# Mutating a minibinder against a DUF2239 domain-containing protein

Target, a DUF2239 domain-containing protein (possibly one domain of it): MTTHSRTCTAFEGHRLIASGTLPPVALAVREVLARGEQAPVLVFDDATATPVEFDLRGTEEEIVARLVEAQHAADPANDASPDAAAAGAPRGRGRPKLGVVAREVTLLPRHWDWLNAQPGGASVALRKLVDTARAAGEHLDRRRAAQEAVYRFMTALAGNLPDYEEATRALYAGDRPRFEEKIAQWPEDVRAYTVRLAGNAFEAHA

Starting binder: MSFEGFKLYLEQRLGKGSKAVRRAKKAYEKAYRRKRKAGMSHEDIVRKFHRIFKVLAPKLLENPDYKFTIN

The two are predicted to dock like this:
């Protein structure tokens, strides 16, 4: 998943009608709605399978403009940064380091003894320990997020399809062969997107 | 399409705070619980209600106060 580009996929019933960044998908959805949809149209975020809603009022240019503006406002890379290089306060006092914030913590004396003895001192050691702990959990977090996305999509669009409950059980059991067996008879666009969302959901302990 | 898909569809068109969506949710949940207690599988319940939702959705979009029941 890229932090600079949000993509989504739109379905009319069980048929994929568009996939890509938000503006072209919004316009494709608008066209389907204008001609009279043959089944409900739903749009899903490709990373989380959460529903995507479009404001389709106005001209195509107005729709695209609203989406581009919303995308820029939501992009963390485009948020205002308190980075030190800002010209607005260069002649003031010294600048705090980028990304660090002081906080008071209480630890046992033996913990401080160990931390202070580490290369770079206690502050550097603590940052390394926190980063290492976060990294150790990242694999499990990605797996769980993928499982939740698959389940969310399946609940919305596949709940009436054969073997739905068995597929759900296989998903949470981490059983990819059984999961793929149980969804094999689903409409192709639904099956393919389910597999795509499930990319990391079965990443094993290997 | 399950009820969650139907709910998302209605919310896209009527808004998340819509009375029609709340009414449909309450009616569906009540009927769903009854049928699960009667031994009906999730797939069978959803398949049965899918047909109901196909009829109900356009009526609620045209008139959010349209009166209905779900058995």
């Amino acid at each position: 998943m890229t932090t600079h580009s949000r993509t989504c996929t739109a379905f009319e019933g069980h048929r994929l009608i568009a996939s890509g960044t938000l503006p072209p998908v919004a316009l494709a959805v608008r066209e389907v709605l204008a001609r009279g949809e043959q089944a409900p149209v739903l749009v899903f975020d490709d990373a989380t399978a959460t529903p995507v809603e479009f404001d389709l009022r106005g001209t195509e240019e107005e729709i695209v403009a609203r989406l581009v503006e919303a995308q820029h406002a939501a992009d963390p890379a485009n948020d205002a940064s308190p980075d030190a290089a800002a010209a607005g306060a260069p002649r003031g006092r010294g600048r705090p380091k980028l990304g660090v914030v002081a906080r008071e913590v209480t630890l046992l004396p033996r913990h401080w003894d160990w931390l202070n003895a580490q290369p770079g001192g206690a502050s550097v050691a603590l940052r390394k320990l926190v980063d290492t702990a976060r990294a150790a959990g990242e694999h499990l977090d990605r797996r769980r997020a993928a499982q939740e996305a698959v389940y969310r999509f399946m609940t919305a669009l596949a709940g009436n399809l054969p073997d739905y409950e068995e597929a759900t059980r296989a998903l949470y059991a981490g059983d990819r062969p059984r999961f793929e067996e149980k969804i094999a008879q689903w409409p192709e666009d639904v099956r393919a997107y389910t597999v795509r969302l499930a990319g990391n959901a079965f990443e094993a302990h290997a | 399409m399950s009820f969650e898909g139907f709910k998302l569809y209605l919310e896209q068109r009527l808004g998340k705070g819509s009375k029609a969506v709340r009414r449909a949710k309450k009616a569906y949940e009540k009927a769903y619980r009854r049928k699960r207690k009667a031994g009906m599988s999730h797939e069978d319940i959803v398949r049965k209600f899918h047909r109901i939702f196909k009829v109900l959705a356009p009526k609620l979009l045209e008139n959010p106060d349209y009166k209905f029941t779900i058995n």

All structures and outcomes here are computed predictions, not laboratory measurements.

## The N-terminus and the helices

What happens with S2T, at a serine in the binder's N-terminal loop that hydrogen-bonds to the backbone of target Thr155 and Ala156?

Result: The design scores below the starting binder, which remains the current lead. It cannot be placed reliably on the target. The added methyl group may be awkward so near the target's backbone, at least in this sequence.

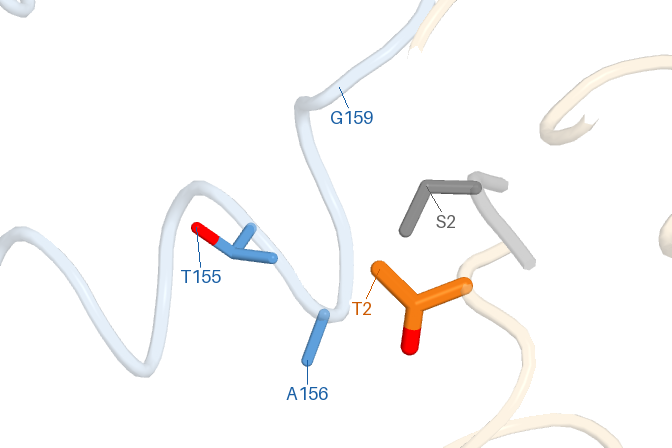
S2T is shown with target Thr155, Ala156 and Gly159, the old side chain in gray, the new one in orange and the target's residues in blue. In every panel, a dashed line is a polar contact in that particular model; the text follows the consensus of the predictions, so the two can differ.

How do S2K, Q12V and V46M fare together? Binder Ser2 bonds to the target's backbone, Gln12 in helix 1 grazes the target around Leu42 and Val52, and Val46 in helix 3 rests on target Gly159 and Asn160.

Result: This is a poorer predicted binder than the current lead, with an uncertain pose. Losing the serine hydroxyl may matter, but the three effects cannot be separated.

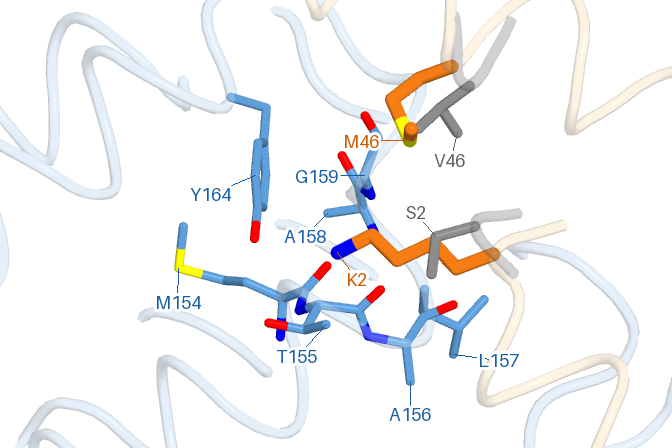
S2K and V46M are overlaid on the earlier pose, near target Thr155, Ala156 and Gly159.

What does H42Q do in helix 3, where binder His42 lies against target Tyr164 and Glu165?

Result: It scores below the current lead. No dependable contacts emerge, so the idea that the flat ring fits here better than a flexible amide remains a guess.

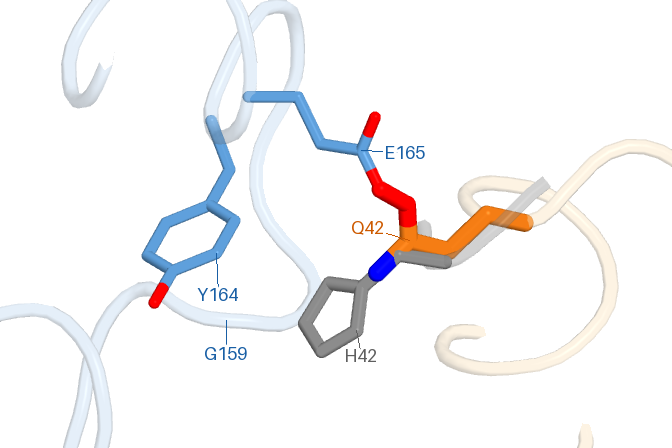
H42Q appears beside target Gly159, Tyr164 and Glu165.

What about Y28F, which takes the hydroxyl from binder Tyr28, a helix 2 residue with no lasting target contact?

Result: The design is about level with the current lead and is not kept. Its pose is uncertain, but the hydroxyl probably contributes little this far from the target.

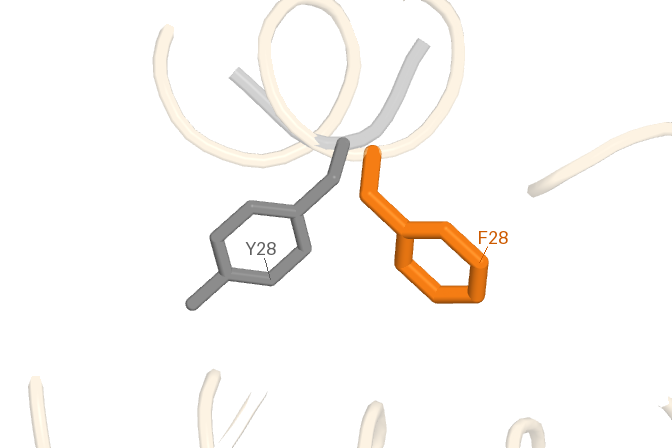
Y28F is shown with no target residue close enough to draw.

## Helix 1 and the contacts around it

How does E11Q fare, given that binder Glu11 sits close to target Glu53?

Result: It is a far better predicted binder and becomes the current lead. Gln11 makes no steady target contact, while binder Ser2 gains a backbone-to-backbone hydrogen bond with target Ala156. The likely benefit is relief of repulsion between two negative charges, since glutamine keeps glutamate's size but is neutral.

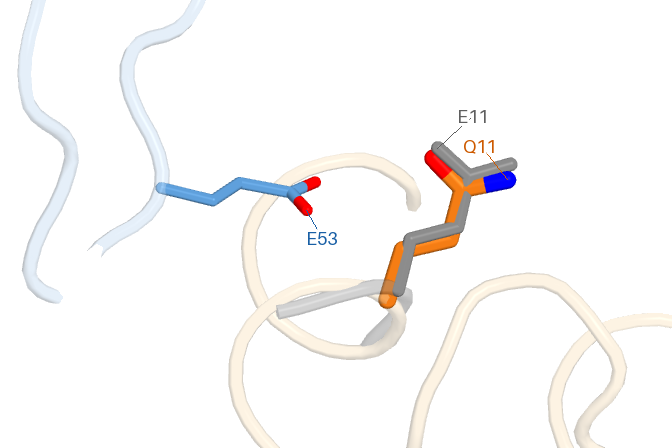
E11Q is drawn with target Glu53.

What follows from M1A, S2N and Y9P? Binder Met1 nestles against target Pro40, Leu42 and Leu157, and Ser2 bonds to target Thr155 and Ala156. Binder Tyr9 hydrogen-bonds to target Glu37 and covers Pro40 and Val41.

Result: The design scores far below the current lead and has no reliable placement. Alanine offers less hydrophobic surface, asparagine changes the bonding geometry and proline tends to break helices, so any of them could contribute.

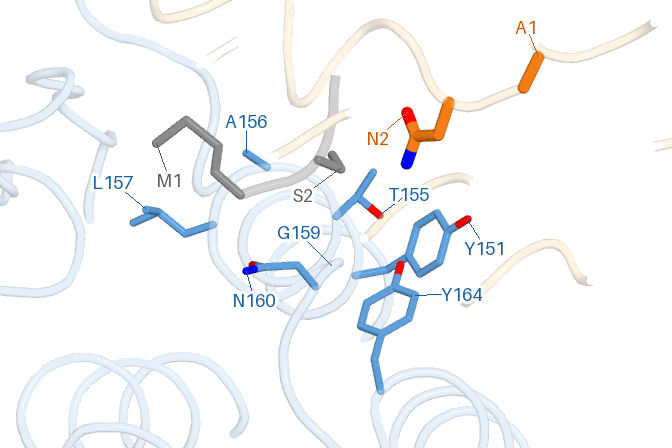
M1A and S2N are laid onto the earlier pose, near target Thr155, Ala156, Leu157 and Asn160.

What is the effect of H42S, which shrinks a binder side chain resting on target Glu165?

Result: A far poorer predicted binder emerges, with no trustworthy pose. As with glutamine earlier, this sequence may miss the ring's packing.

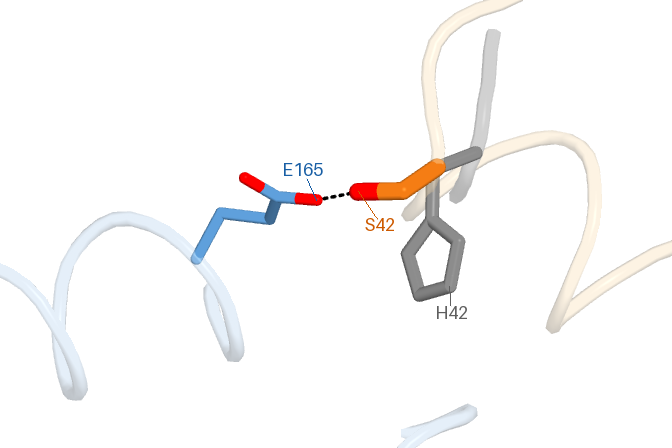
H42S is shown next to target Glu165.

How do F6Y, L8P and K16Y work out? Binder Phe6 and Leu8 lean on target Pro40 and Pro51 respectively, while Lys16, in the loop after helix 1, just brushes target Glu53.

Result: The combination scores far below the current lead, and its contacts cannot be read with confidence. Proline lacks the backbone hydrogen that a helix uses for bonding, making L8P a plausible but unisolated cause.

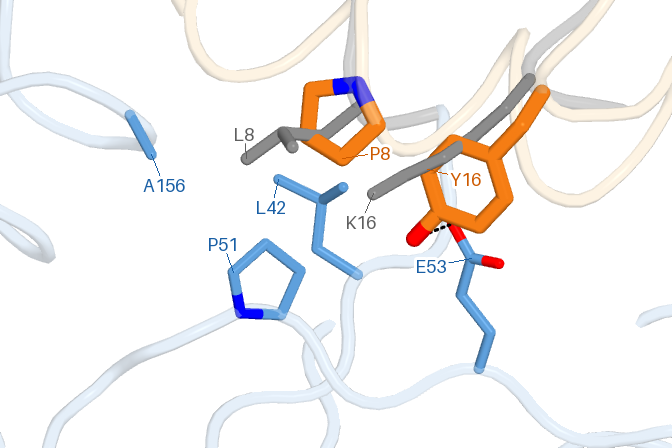
L8P and K16Y appear with target Leu42, Pro51, Glu53 and Ala156.

What does S2T do now that the binder carries Gln11? Its Ser2 bonds to the backbone of target Thr155 and Ala156.

Result: This time the design is a far poorer predicted binder than the current lead. The pose is again unclear, so crowding by the branched side chain in this sequence is only a possibility.

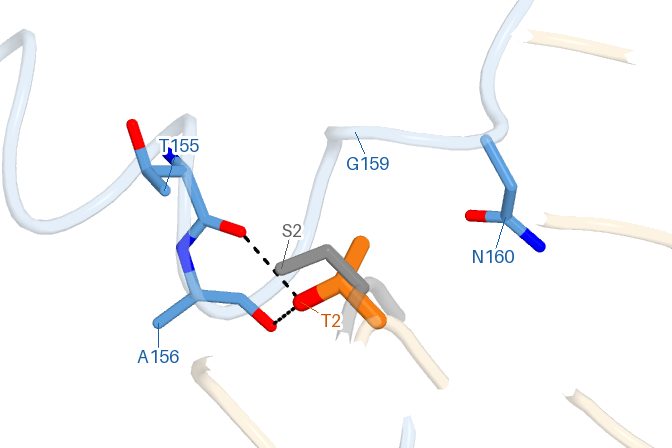
S2T is drawn among target Thr155, Ala156, Gly159 and Asn160.

What happens with G5M, at a helix 1 glycine that only skims target Leu42 and Ala156?

Result: It scores far below the current lead, without a settled pose. Having no side chain, glycine probably lets the helix approach the target more closely than methionine allows.

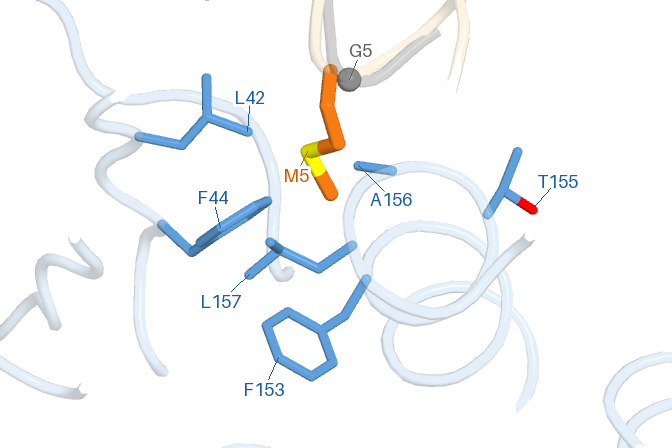
G5M is overlaid on the earlier pose, near target Leu42, Phe44, Ala156 and Leu157.

## Helices 1 and 3 against the target's loops and strand

How do S2T, H42S and V55K fare together? Binder Ser2 bonds to target Thr155 and Ala156, His42 rests on target Glu165, and Val55 in helix 3 has no steady target contact.

Result: The design scores above the current lead and replaces it, carrying all three mutations forward. Binder Thr2 bonds to the backbone of target Thr155 and Ala156 and touches Gly159. Binder Ser42 grazes target Asn160, and Lys55 has no regular partner.

Elsewhere, binder Gln12 gains packing with target Leu42 and Pro51 and a bond to the Val43 backbone. Binder Val46 leaves target Gly159 and Asn160, and binder His50 also leaves Asn160. The binder may be seated a little differently, but the contacts do not explain why two mutations that hurt separately are accepted here. V55K is never tested alone, so its share is unknown.

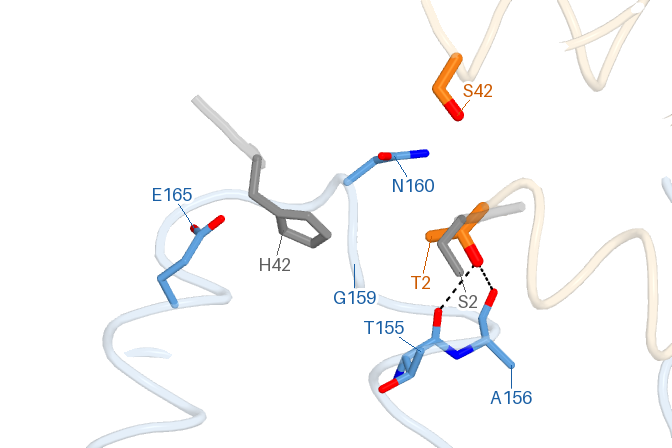
S2T and H42S are shown with target Thr155, Ala156, Gly159, Asn160 and Glu165.

What comes of Y9I, G15Q and K54R? Binder Tyr9 bonds to target Glu37 and covers Pro40 and Val41. The binder's loop residue Gly15 brushes target Glu53, and its Lys54 in helix 3 lies along target Glu37, bonding to that residue's backbone.

Result: This is a poorer predicted binder than the current lead. Ile9 meets target Pro40 and Leu42, Gln15 skims target Glu53 and Asp55, and Arg54 forms a salt bridge with target Glu37. That salt bridge may not repay the hydrogen bonds lost with Tyr9 and Lys54.

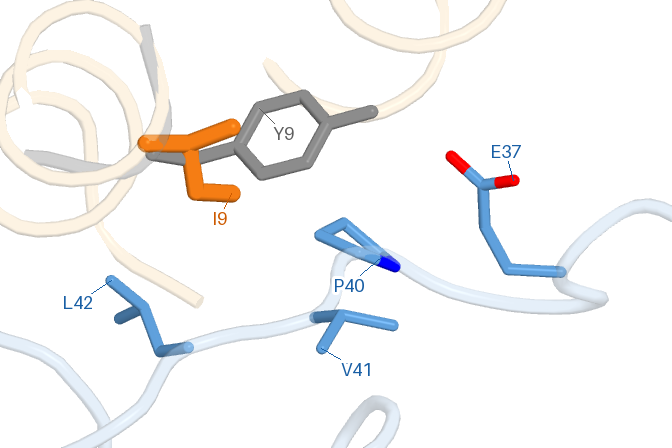
Y9I appears with target Glu37, Pro40, Val41 and Leu42.

What about T2L, Q12I and K16N? Binder Thr2 bonds to target Thr155 and Ala156. Binder Gln12 touches target Leu42 and Pro51 and bonds to the backbone of Val43 and Val52, while the backbone of binder Lys16 bonds to target Glu53.

Result: The design scores below the current lead. Leu2 only grazes the former partners, Ile12 rests on target Val43, and Asn16 hardly reaches target Asp55. Binder Tyr9 and Gln11 gain packing with target Glu37 and Glu53 respectively, but binder Glu4 leaves target Thr155. Hydrogen bonds disappear at every mutated position, which probably outweighs the gains.

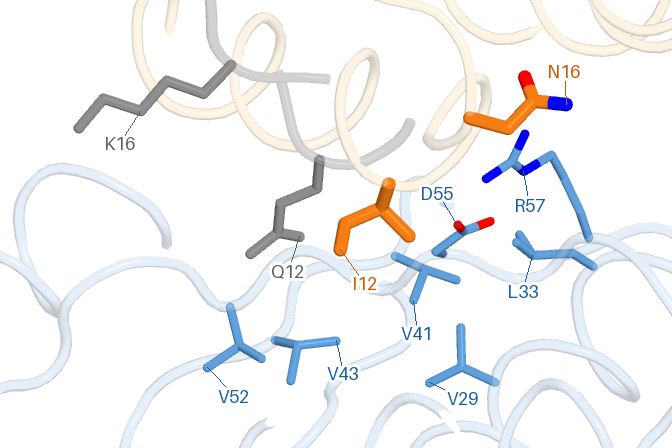
Q12I and K16N are drawn near target Val41, Val43, Val52 and Asp55.

How does K54Q fare, where binder Lys54 lies against target Glu37 and bonds to its backbone?

Result: It is a far poorer predicted binder than the current lead, and its position on the target is uncertain. Shorter, neutral glutamine may lack the reach and charge that suit lysine to this acidic spot.

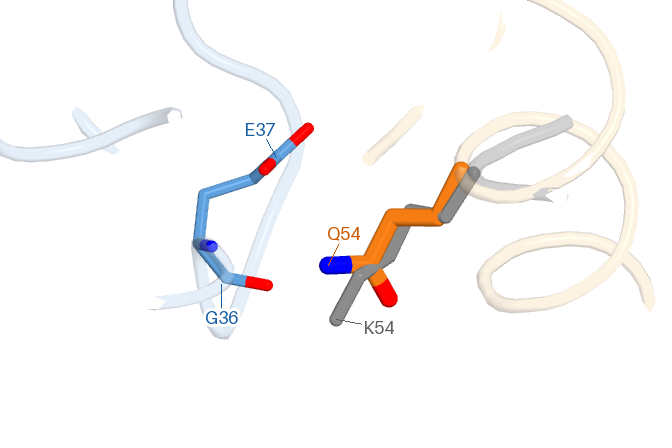
K54Q is laid onto the earlier pose beside target Gly36 and Glu37.

What does Q12M do, given that binder Gln12 touches target Leu42 and Pro51 and bonds to the backbone of Val43 and Val52?

Result: This better predicted binder becomes the current lead. Met12 gives up the hydrogen bonds and settles against target Val41. A flexible hydrophobic side chain probably suits this nonpolar strand. Valine and isoleucine are shorter and branched, which may fit less well, though both appear only alongside other mutations.

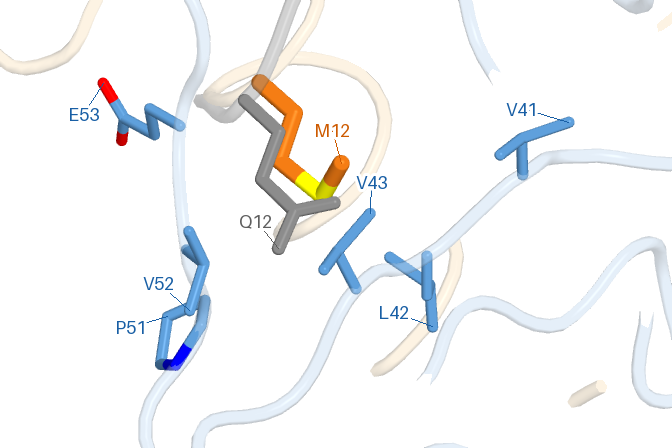
Q12M is shown with target Val41, Leu42, Val43, Pro51, Val52 and Glu53.

What happens with H50Y in helix 3, where binder His50 hydrogen-bonds to target Glu37 and lies against Glu37, Ala39 and Pro40?

Result: The design scores below the current lead. Tyr50 keeps the packing but loses the hydrogen bond, probably because its hydroxyl sits farther out than histidine's ring nitrogens.

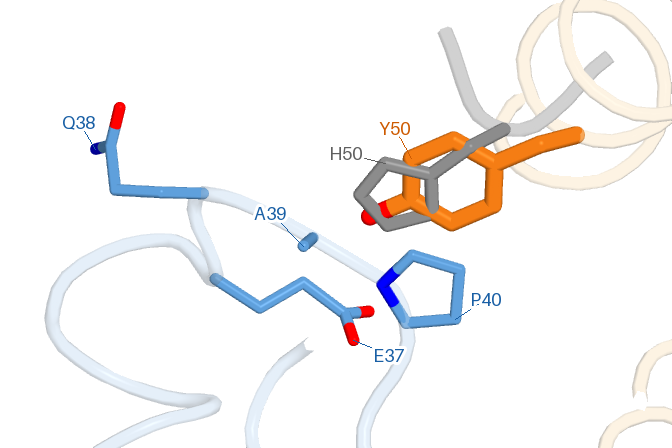
H50Y appears beside target Glu37, Gln38, Ala39 and Pro40.

## The whole interface

The best design carries S2T, E11Q, Q12M, H42S and V55K. It is a far better predicted binder than the start, and its interface is modelled with confidence.

Final binder: MTFEGFKLYLQMRLGKGSKAVRRAKKAYEKAYRRKRKAGMSSEDIVRKFHRIFKKLAPKLLENPDYKFTIN

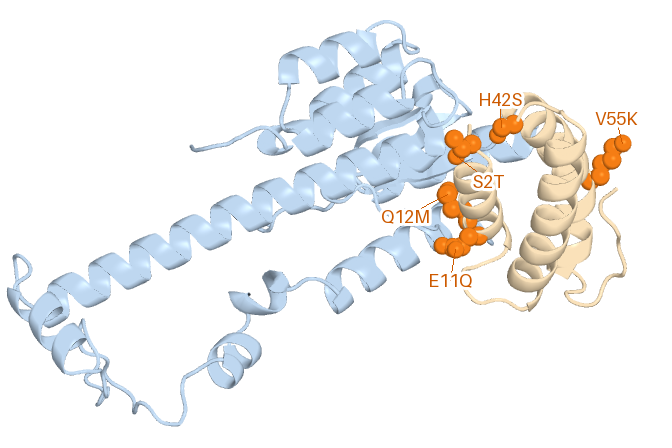
The final complex is shown with the target in pale blue, the binder in pale orange and the side chains that differ from the start as orange spheres.

What does this target want from a binder? The predictions favor hydrogen-bond donors and positive charge around target Glu37. Binder Tyr9 and His50 hydrogen-bond to it, Arg13 forms a salt bridge, and Lys54 bonds to its backbone. Near target Glu53 they favor a neutral amide over an acid, and in the final model binder Gln11 hydrogen-bonds to that residue, as does the Lys16 backbone.

The target's nonpolar patch of Pro40, Val41, Leu42, Pro51 and Leu157 is met by binder Met1, Leu8, Tyr9 and Met12, with methionine favored over glutamine at position 12. Binder position 2 suits a small hydroxyl side chain that bonds to the backbone of target Thr155 and Ala156. Threonine there and serine at binder position 42, which finally bonds to target Asn160, are favored only in the design that combines them with Lys55 and in its successor.

The predictions argue against a negative charge at binder position 11, bulk at Gly5, lone replacements of Ser2 or His42, and mutations that give up hydrogen bonds to target Glu37. Proline in helix 1 is probably also best avoided, though that evidence comes only from combined mutations.